The target is 4-hydroxybenzoyl-CoA thioesterase from Piscirickettsiaceae.

Target sequence: MPHPTQPPNSLPRNAFFSQPHQVKRDELDFLGHVNNKQYLTWMETLAWAHANAVGINEATQNACNRILIVHEHTMRFHKECLPNNSLILKTWLGQQLGACRRQRHFAFVRTRDDQTVFTATTVYVCIDRLTHRPKPIPNEFIQPYQATGP

Starting binder sequence: SKFKNLNKLQQELYDAVEDLYKDAVKYLKEKGYKKEKELKKVLEDFDNDVEFVFEFIVEDEDLTDKEIEDGKKDLKEFKDYFIKEIKEKFKELQ

Structure prediction before any mutation:
């Protein structure tokens, strides 16, 4: 039921990623609260940044003829974000569900009081671009996250 | 092949399960697994993947209730056959 708020201690360093984020005025609704759609935007941006940081990009996808598509998002809004909030946006790779699916977890933390304001889990399915059928996630999408770095 | 004269859906299901079988065997070879515990995990993942791929096909092709019912039976036959093949390949790698 609850999404994890932090990665397991055993997680390889490259399987975790975080970025600071300052809540912007154009991310708010008319009541001055963060528009809920912005959390999804932050998730997407963070996941892309993580992939790029470990060397996964369009060339990787082209070489494999595989893509990871979103099968499911599960999102929990725990606390409101306000215009002057600074956040740490955290993401990490989760459990592989068989050979074809993988979880990614998110936890967004408000820095002033270290409170988790948002958590989510995305399930990706790897598909063959030509046949549109599920296929095992290739090592090219796994191994970069397993490296511990220098 | 043990399976002959498959209709279009049966062939699609067979091909999907066979692809997963090939990937399972490749994984066994790459890891050099020799323990029963490791085989058990590969078979559990194979079983889960087969069930997921079937669900994906059901949704993607808007299968009727009859097609789903018949497909489940065919899928079980294909899965059981390839489970045996995975076990045989594991023994060969010993």

Every structure and outcome here comes from computational prediction, and none has been measured.

Suppose the first trial puts Phe52Tyr into the starting binder, our initial baseline. Would that be an upgrade for binding? No, it is a predicted downgrade. Phe52, in the binder's second helix, rests against the target's His71, Arg101, Val125 and Pro134. Tyrosine keeps these contacts except His71, and binder Asp45 loses touch with target Gly98. The added hydroxyl finds no hydrogen bond, so it probably fits this partly nonpolar patch poorly.

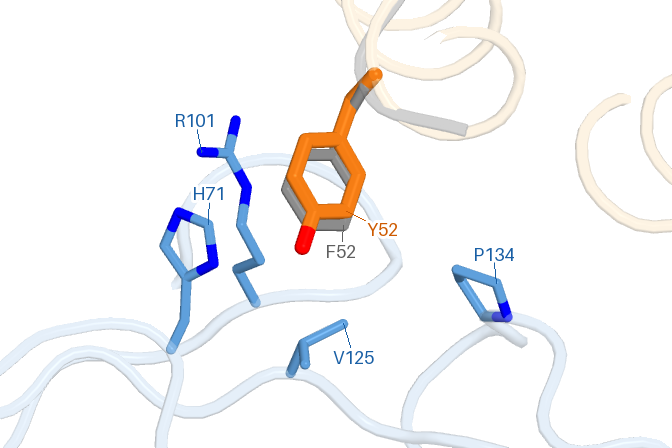
Phe52Tyr, with the old side chain in gray, the new one in orange, and target His71, Arg101, Val125 and Pro134 in blue. Throughout, dashed lines are the polar contacts of just the one model drawn; the description keeps to bonds found in a majority of the models.

Is Asp49Tyr affinity-enhancing, affinity-reducing or affinity-neutral? It is predicted to be strongly affinity-reducing. Asp49, also in the second helix, lies against the target loop at Gly98 and Ala99 and hydrogen-bonds to the Ala99 backbone. The tyrosine variant cannot be placed reliably on the target, perhaps because a bulky ring cannot reproduce that close polar fit.

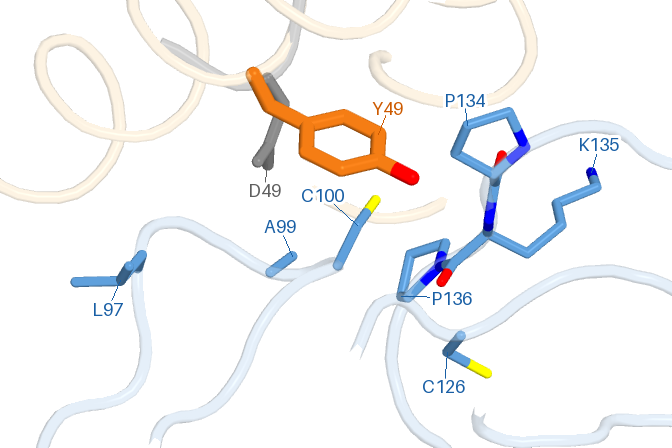
Asp49Tyr laid onto the baseline's pose, near target Leu97, Ala99, Cys100 and Pro136.

Imagine a binder that differs from the baseline only by Asp49Val. How would its affinity compare? Its modelled affinity is lower. Valine cannot make the side-chain hydrogen bond to target Ala99 and touches Cys100 and Pro136 instead. The binder shifts, parting its Phe52 from target His71 and bringing its Asp19 near the like-charged target Asp128. Nonpolar contact seems a poor substitute here.

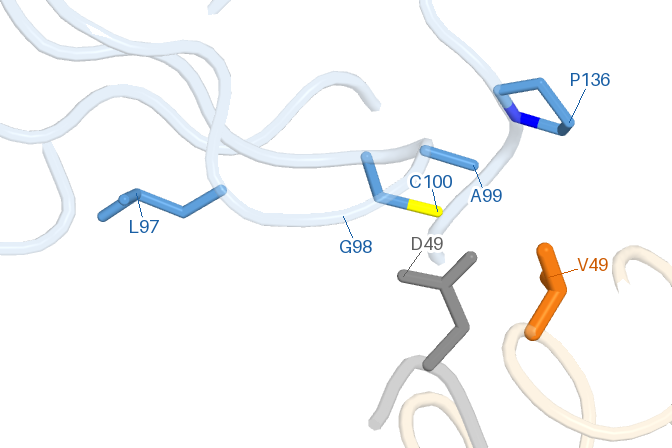
Asp49Val beside target Gly98, Ala99, Cys100 and Pro136.

Would the Asp45Ser variant be preferred over the baseline for engaging the target? Yes, it is predicted to bind better. Asp45, in the second helix, leans on target Gly98, which serine only grazes. Elsewhere, binder Glu12 gains contact with target Arg133. Removing a charge that has no partner may help, though the contacts do not settle the reason. Asp45Ser joins the baseline.

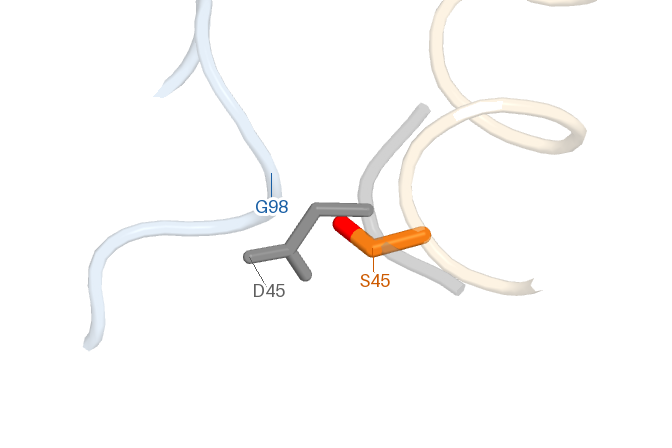
Asp45Ser beside target Gly98.

How does Asp49Gly + Phe52Met stack up against the baseline? It falls far behind in predicted binding, with no dependable placement on the target. Glycine removes the side chain that bonds to target Ala99, while flexible methionine replaces the ring lying against Arg101 and Val125. This trial cannot divide the blame between them.

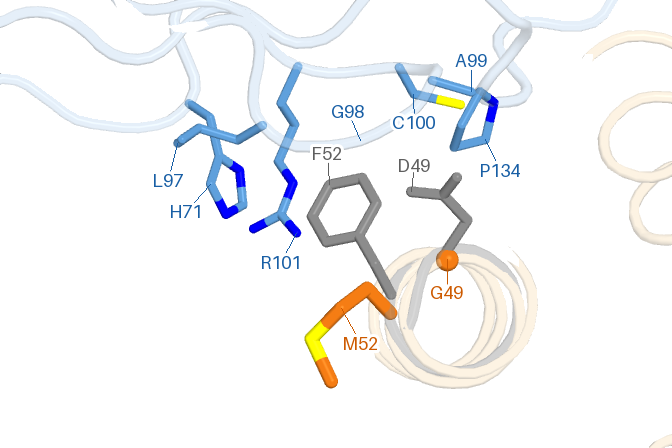
Asp49Gly + Phe52Met laid onto the baseline's pose, near target His71, Gly98, Ala99 and Arg101.

Suppose we swap in Asp23Tyr + Val58Ala. Would that be an upgrade? Yes, a predicted upgrade. In the binder's first helix, Asp23 touches only target Pro136. Tyrosine keeps that contact, reaches Ala99 and hydrogen-bonds to Gln96, as suits a flat ring with a polar tip. Position 58, in the second helix, makes no lasting target contact with either side chain. Tyrosine is the likelier contributor, but the edits are not separated. Both are carried forward.

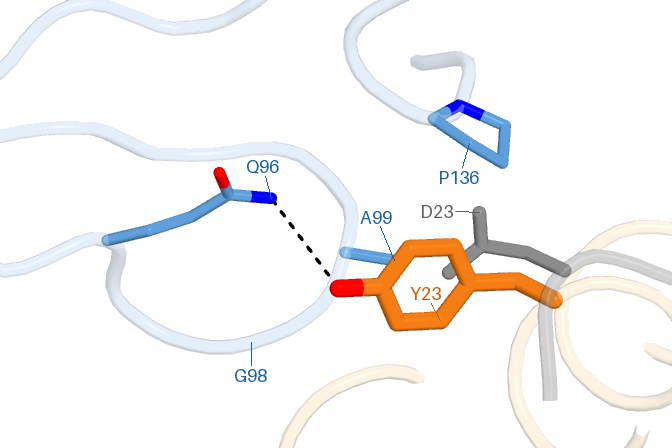
Asp23Tyr among target Gln96, Gly98, Ala99 and Pro136.

Does Phe56Ser enhance affinity, reduce it or leave it alone? It reduces the computed affinity. Phe56, in the second helix, sits against target Pro134. Serine still touches that proline, and binder Phe52 gains contact with it as binder Val53 loses contact. A small polar side chain probably covers this nonpolar surface less well than a ring.

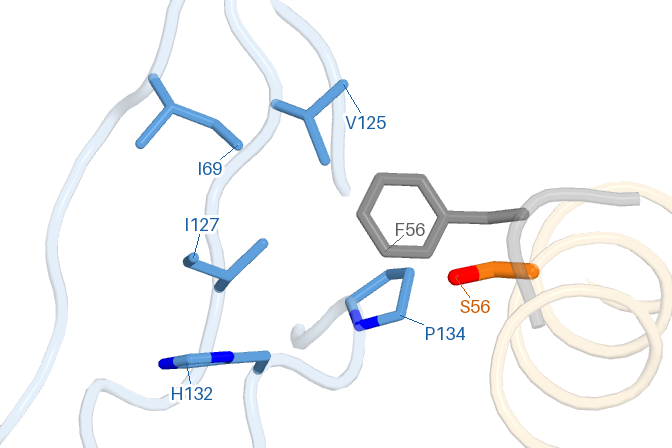
Phe56Ser near target Ile69, Val125, Ile127, His132 and Pro134.

Picture the baseline with only Tyr23Arg changed. How would its affinity compare? It is predicted to be much lower. Arginine retains the contact with target Pro136 but gives up Ala99 and the hydrogen bond to Gln96. This supports the inference that tyrosine's shape and hydroxyl matter here, and that length alone is not enough.

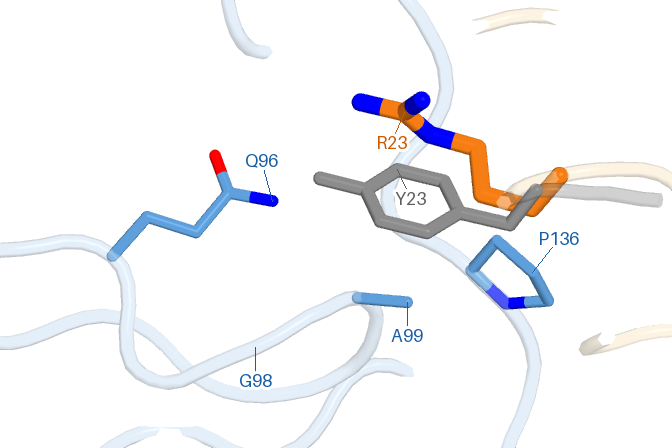
Tyr23Arg near target Gln96, Gly98, Ala99 and Pro136.

Would Glu12Gln + Phe56His be preferred over the baseline? No, the baseline is expected to bind far better. Glu12, in the first helix, forms a salt bridge with target Arg133, which neutral glutamine hardly reaches. Binder Glu61 also loses some contact with that arginine. His56 stays against target Pro134 and adds a hydrogen bond to the His132 backbone. The lost charge pair, the more polar ring, or both could be responsible.

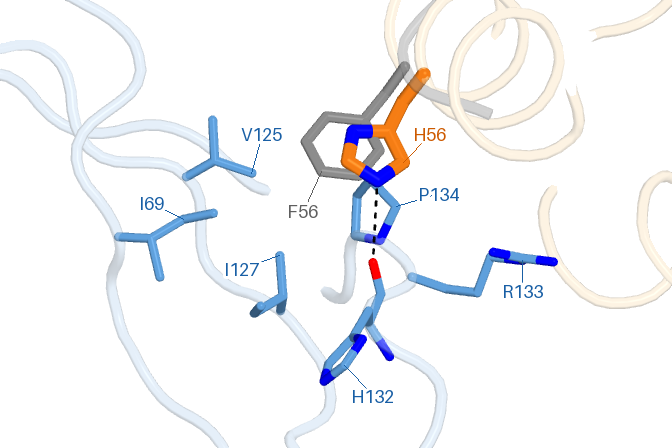
Phe56His near target Ile127, His132, Arg133 and Pro134.

Where does Glu61Asp stand against the baseline? It comes out ahead in predicted binding. Glu61, in the second helix, both lies against target Arg133 and forms a salt bridge with it. Aspartate keeps only the salt bridge. A shorter side chain may give up less freedom on pairing, but the contacts alone do not explain the gain. Glu61Asp enters the baseline.

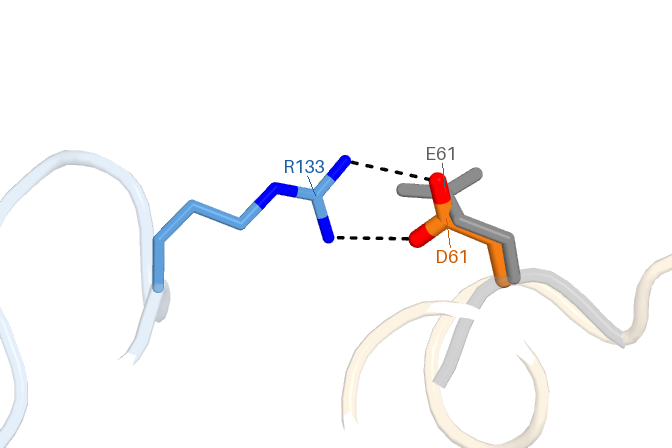
Glu61Asp beside target Arg133.

Suppose someone introduces Tyr23Gln + Phe52Ser. Is that an upgrade? No, it is a large predicted downgrade, and the binder's position becomes uncertain. In the baseline, Tyr23 spans target Gln96, Gly98, Ala99 and Pro136, while Phe52 meets His71, Arg101 and Val125. Losing both rings plausibly removes too much fitted surface, though their separate shares are unknown.

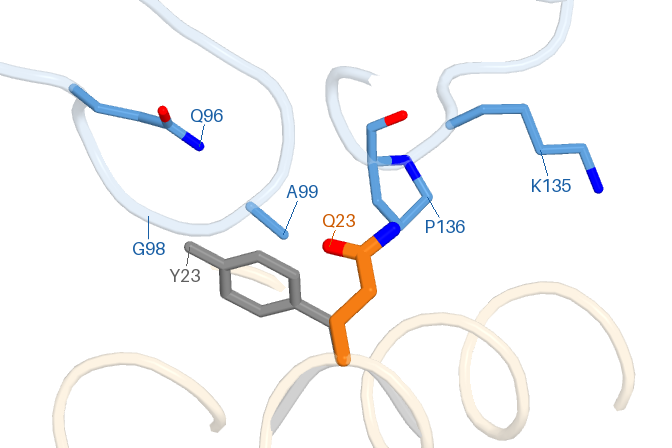
Tyr23Gln laid onto the baseline's pose, near target Gln96, Gly98, Ala99 and Pro136.

How would you categorise the effect of Phe52Ser + Phe56Glu on affinity? The prediction makes it strongly affinity-reducing. Ser52 trades the ring's contacts for a hydrogen bond to target Arg101. Glu56 leaves target His132 but still touches Pro134, hydrogen-bonds to His71 and forms a salt bridge with Arg101. Meanwhile, binder Asp60 loses its salt bridge to target Arg133. The new polar bonds apparently cannot repay these losses, perhaps because polar groups must shed water to make them.

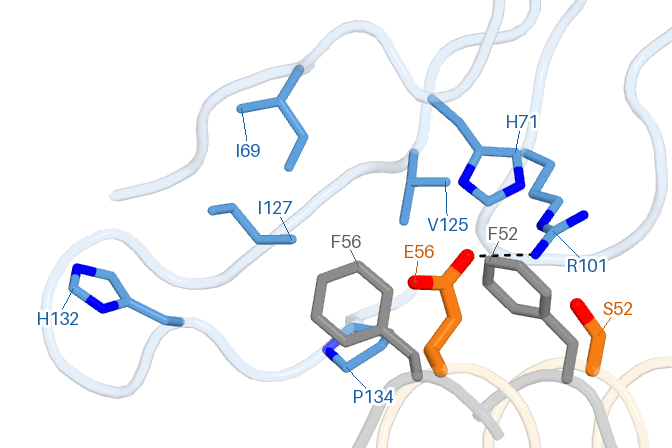
Phe52Ser + Phe56Glu among target His71, Arg101, Val125, His132 and Pro134.

Imagine changing only Glu36Leu. How would affinity compare? The modelled affinity is roughly unchanged. Position 36, in the second helix, has no steady contact with the target as either glutamate or leucine, so the new nonpolar surface has no evident partner. The baseline keeps Glu36.

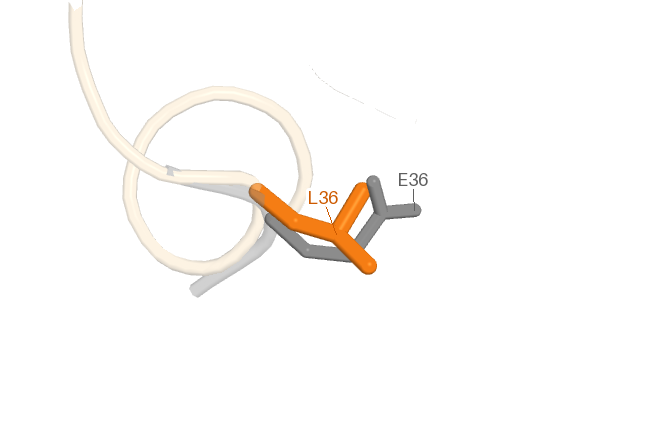
Glu36Leu, with no target residue close enough to be drawn.

Would Phe78Tyr be preferred for engaging the target? No, it and the baseline are predicted to bind about equally. This position is in the binder's third helix, where neither ring makes lasting target contact, which probably explains why the hydroxyl matters so little. Phe78 stays.

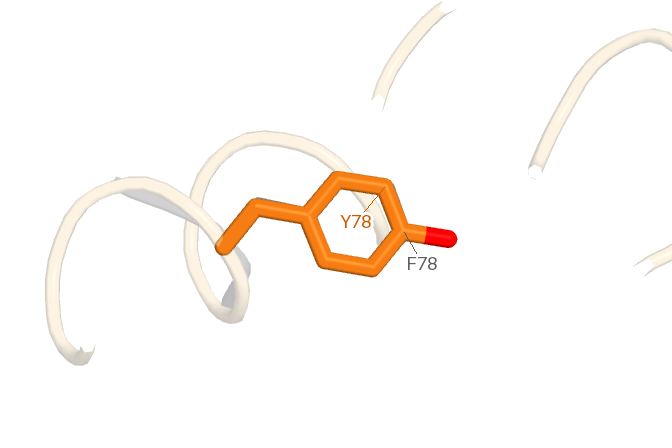
Phe78Tyr, with no target residue near enough to be shown.

How does Asp49Phe measure up against the baseline? It is far behind in predicted binding, and no trustworthy arrangement with the target emerges. Phenylalanine cannot replace aspartate's hydrogen bond to target Ala99 and may crowd the loop. Since tyrosine fares similarly, its hydroxyl is unlikely to be the main problem in that earlier trial.

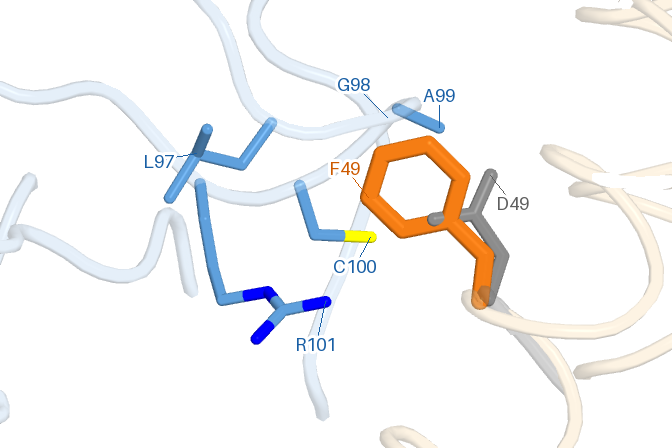
Asp49Phe laid onto the baseline's pose, near target Gly98, Ala99, Cys100 and Arg101.

Suppose we swap in Asp49Glu. Would that be an upgrade? No, the prediction is more of a wash. Glutamate preserves the bond to the target's Ala99 backbone, adds one to the Cys100 backbone and forms a salt bridge with Arg101, while binder Tyr23 loses touch with target Gly98. The carboxylate seems to be what this site needs, and extra bonds bring no clear gain. Asp49 is retained.

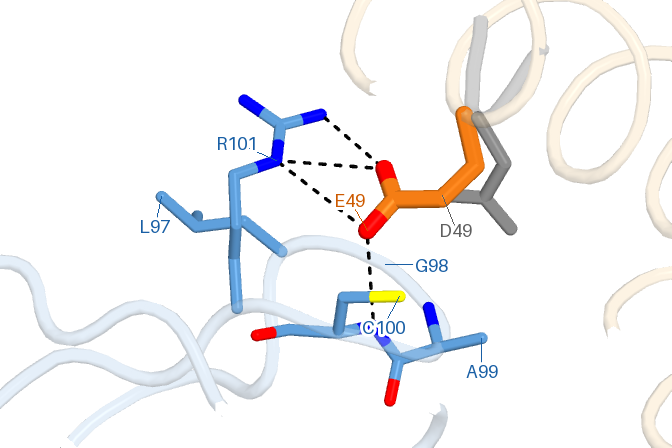
Asp49Glu beside target Gly98, Ala99, Cys100 and Arg101.

Is Asp19Lys affinity-enhancing, affinity-reducing or affinity-neutral? It is computed to be affinity-reducing. Asp19, in the first helix, forms a salt bridge with target Lys135. Lysine touches Lys135 and Pro136, but loses the charge pairing and comes close to the positive target Arg66. Trading attraction for repulsion is the likely cost, and Asp19 stays.

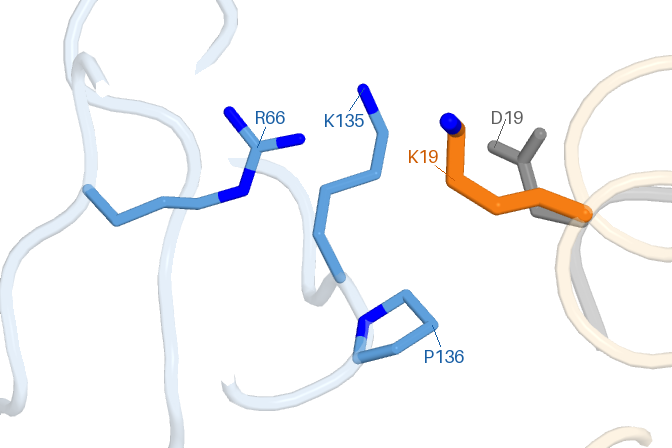
Asp19Lys near target Arg66, Lys135 and Pro136.

The best design overall carries Asp23Tyr + Asp45Ser + Val58Ala + Glu61Asp. It is predicted to bind far better than the starting binder, and its interface is modelled with confidence.

Final binder sequence: SKFKNLNKLQQELYDAVEDLYKYAVKYLKEKGYKKEKELKKVLESFDNDVEFVFEFIAEDDDLTDKEIEDGKKDLKEFKDYFIKEIKEKFKELQ

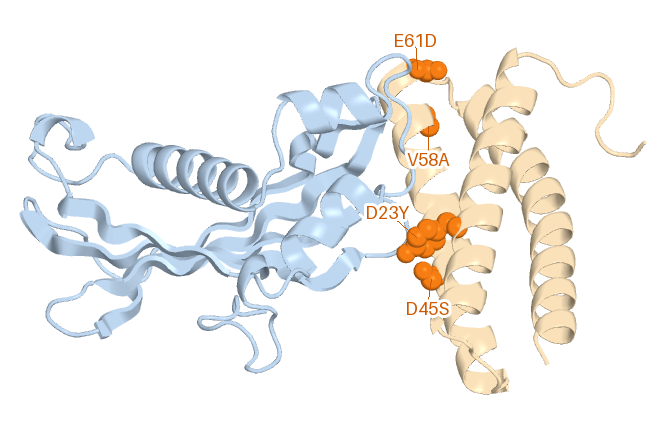
The final complex, with the target in pale blue, the binder in pale orange and the side chains that differ from the start as orange spheres.

For this target, the predictions favor aromatic contact flanked by well-placed acids on the binder's first two helices. Tyrosine suits binder position 23, where it covers target Gly98, Ala99 and Pro136 and hydrogen-bonds to Gln96. Phenylalanine suits position 52, against target His71, Arg101 and Val125, and position 56, against His132 and Pro134. Binder Val53 and Ile57 add contact with target Pro134 and Arg133, though neither is varied here.

Binder position 49 calls for aspartate or glutamate to bond with the target's Ala99 backbone, while nearby position 45 does better with serine than aspartate. The target's positive charges are met by acids: binder Asp19 pairs with Lys135, and binder Glu12, Asp60 and Asp61 pair with Arg133, with aspartate preferred to glutamate at 61.

The predictions disfavor rings or valine at binder position 49, positive charge at 19 or 23, and polar replacements for the phenylalanines at 52 and 56, even when these add hydrogen bonds. The edits tried at 36 and 78, which lack steady target contact, make little predicted difference.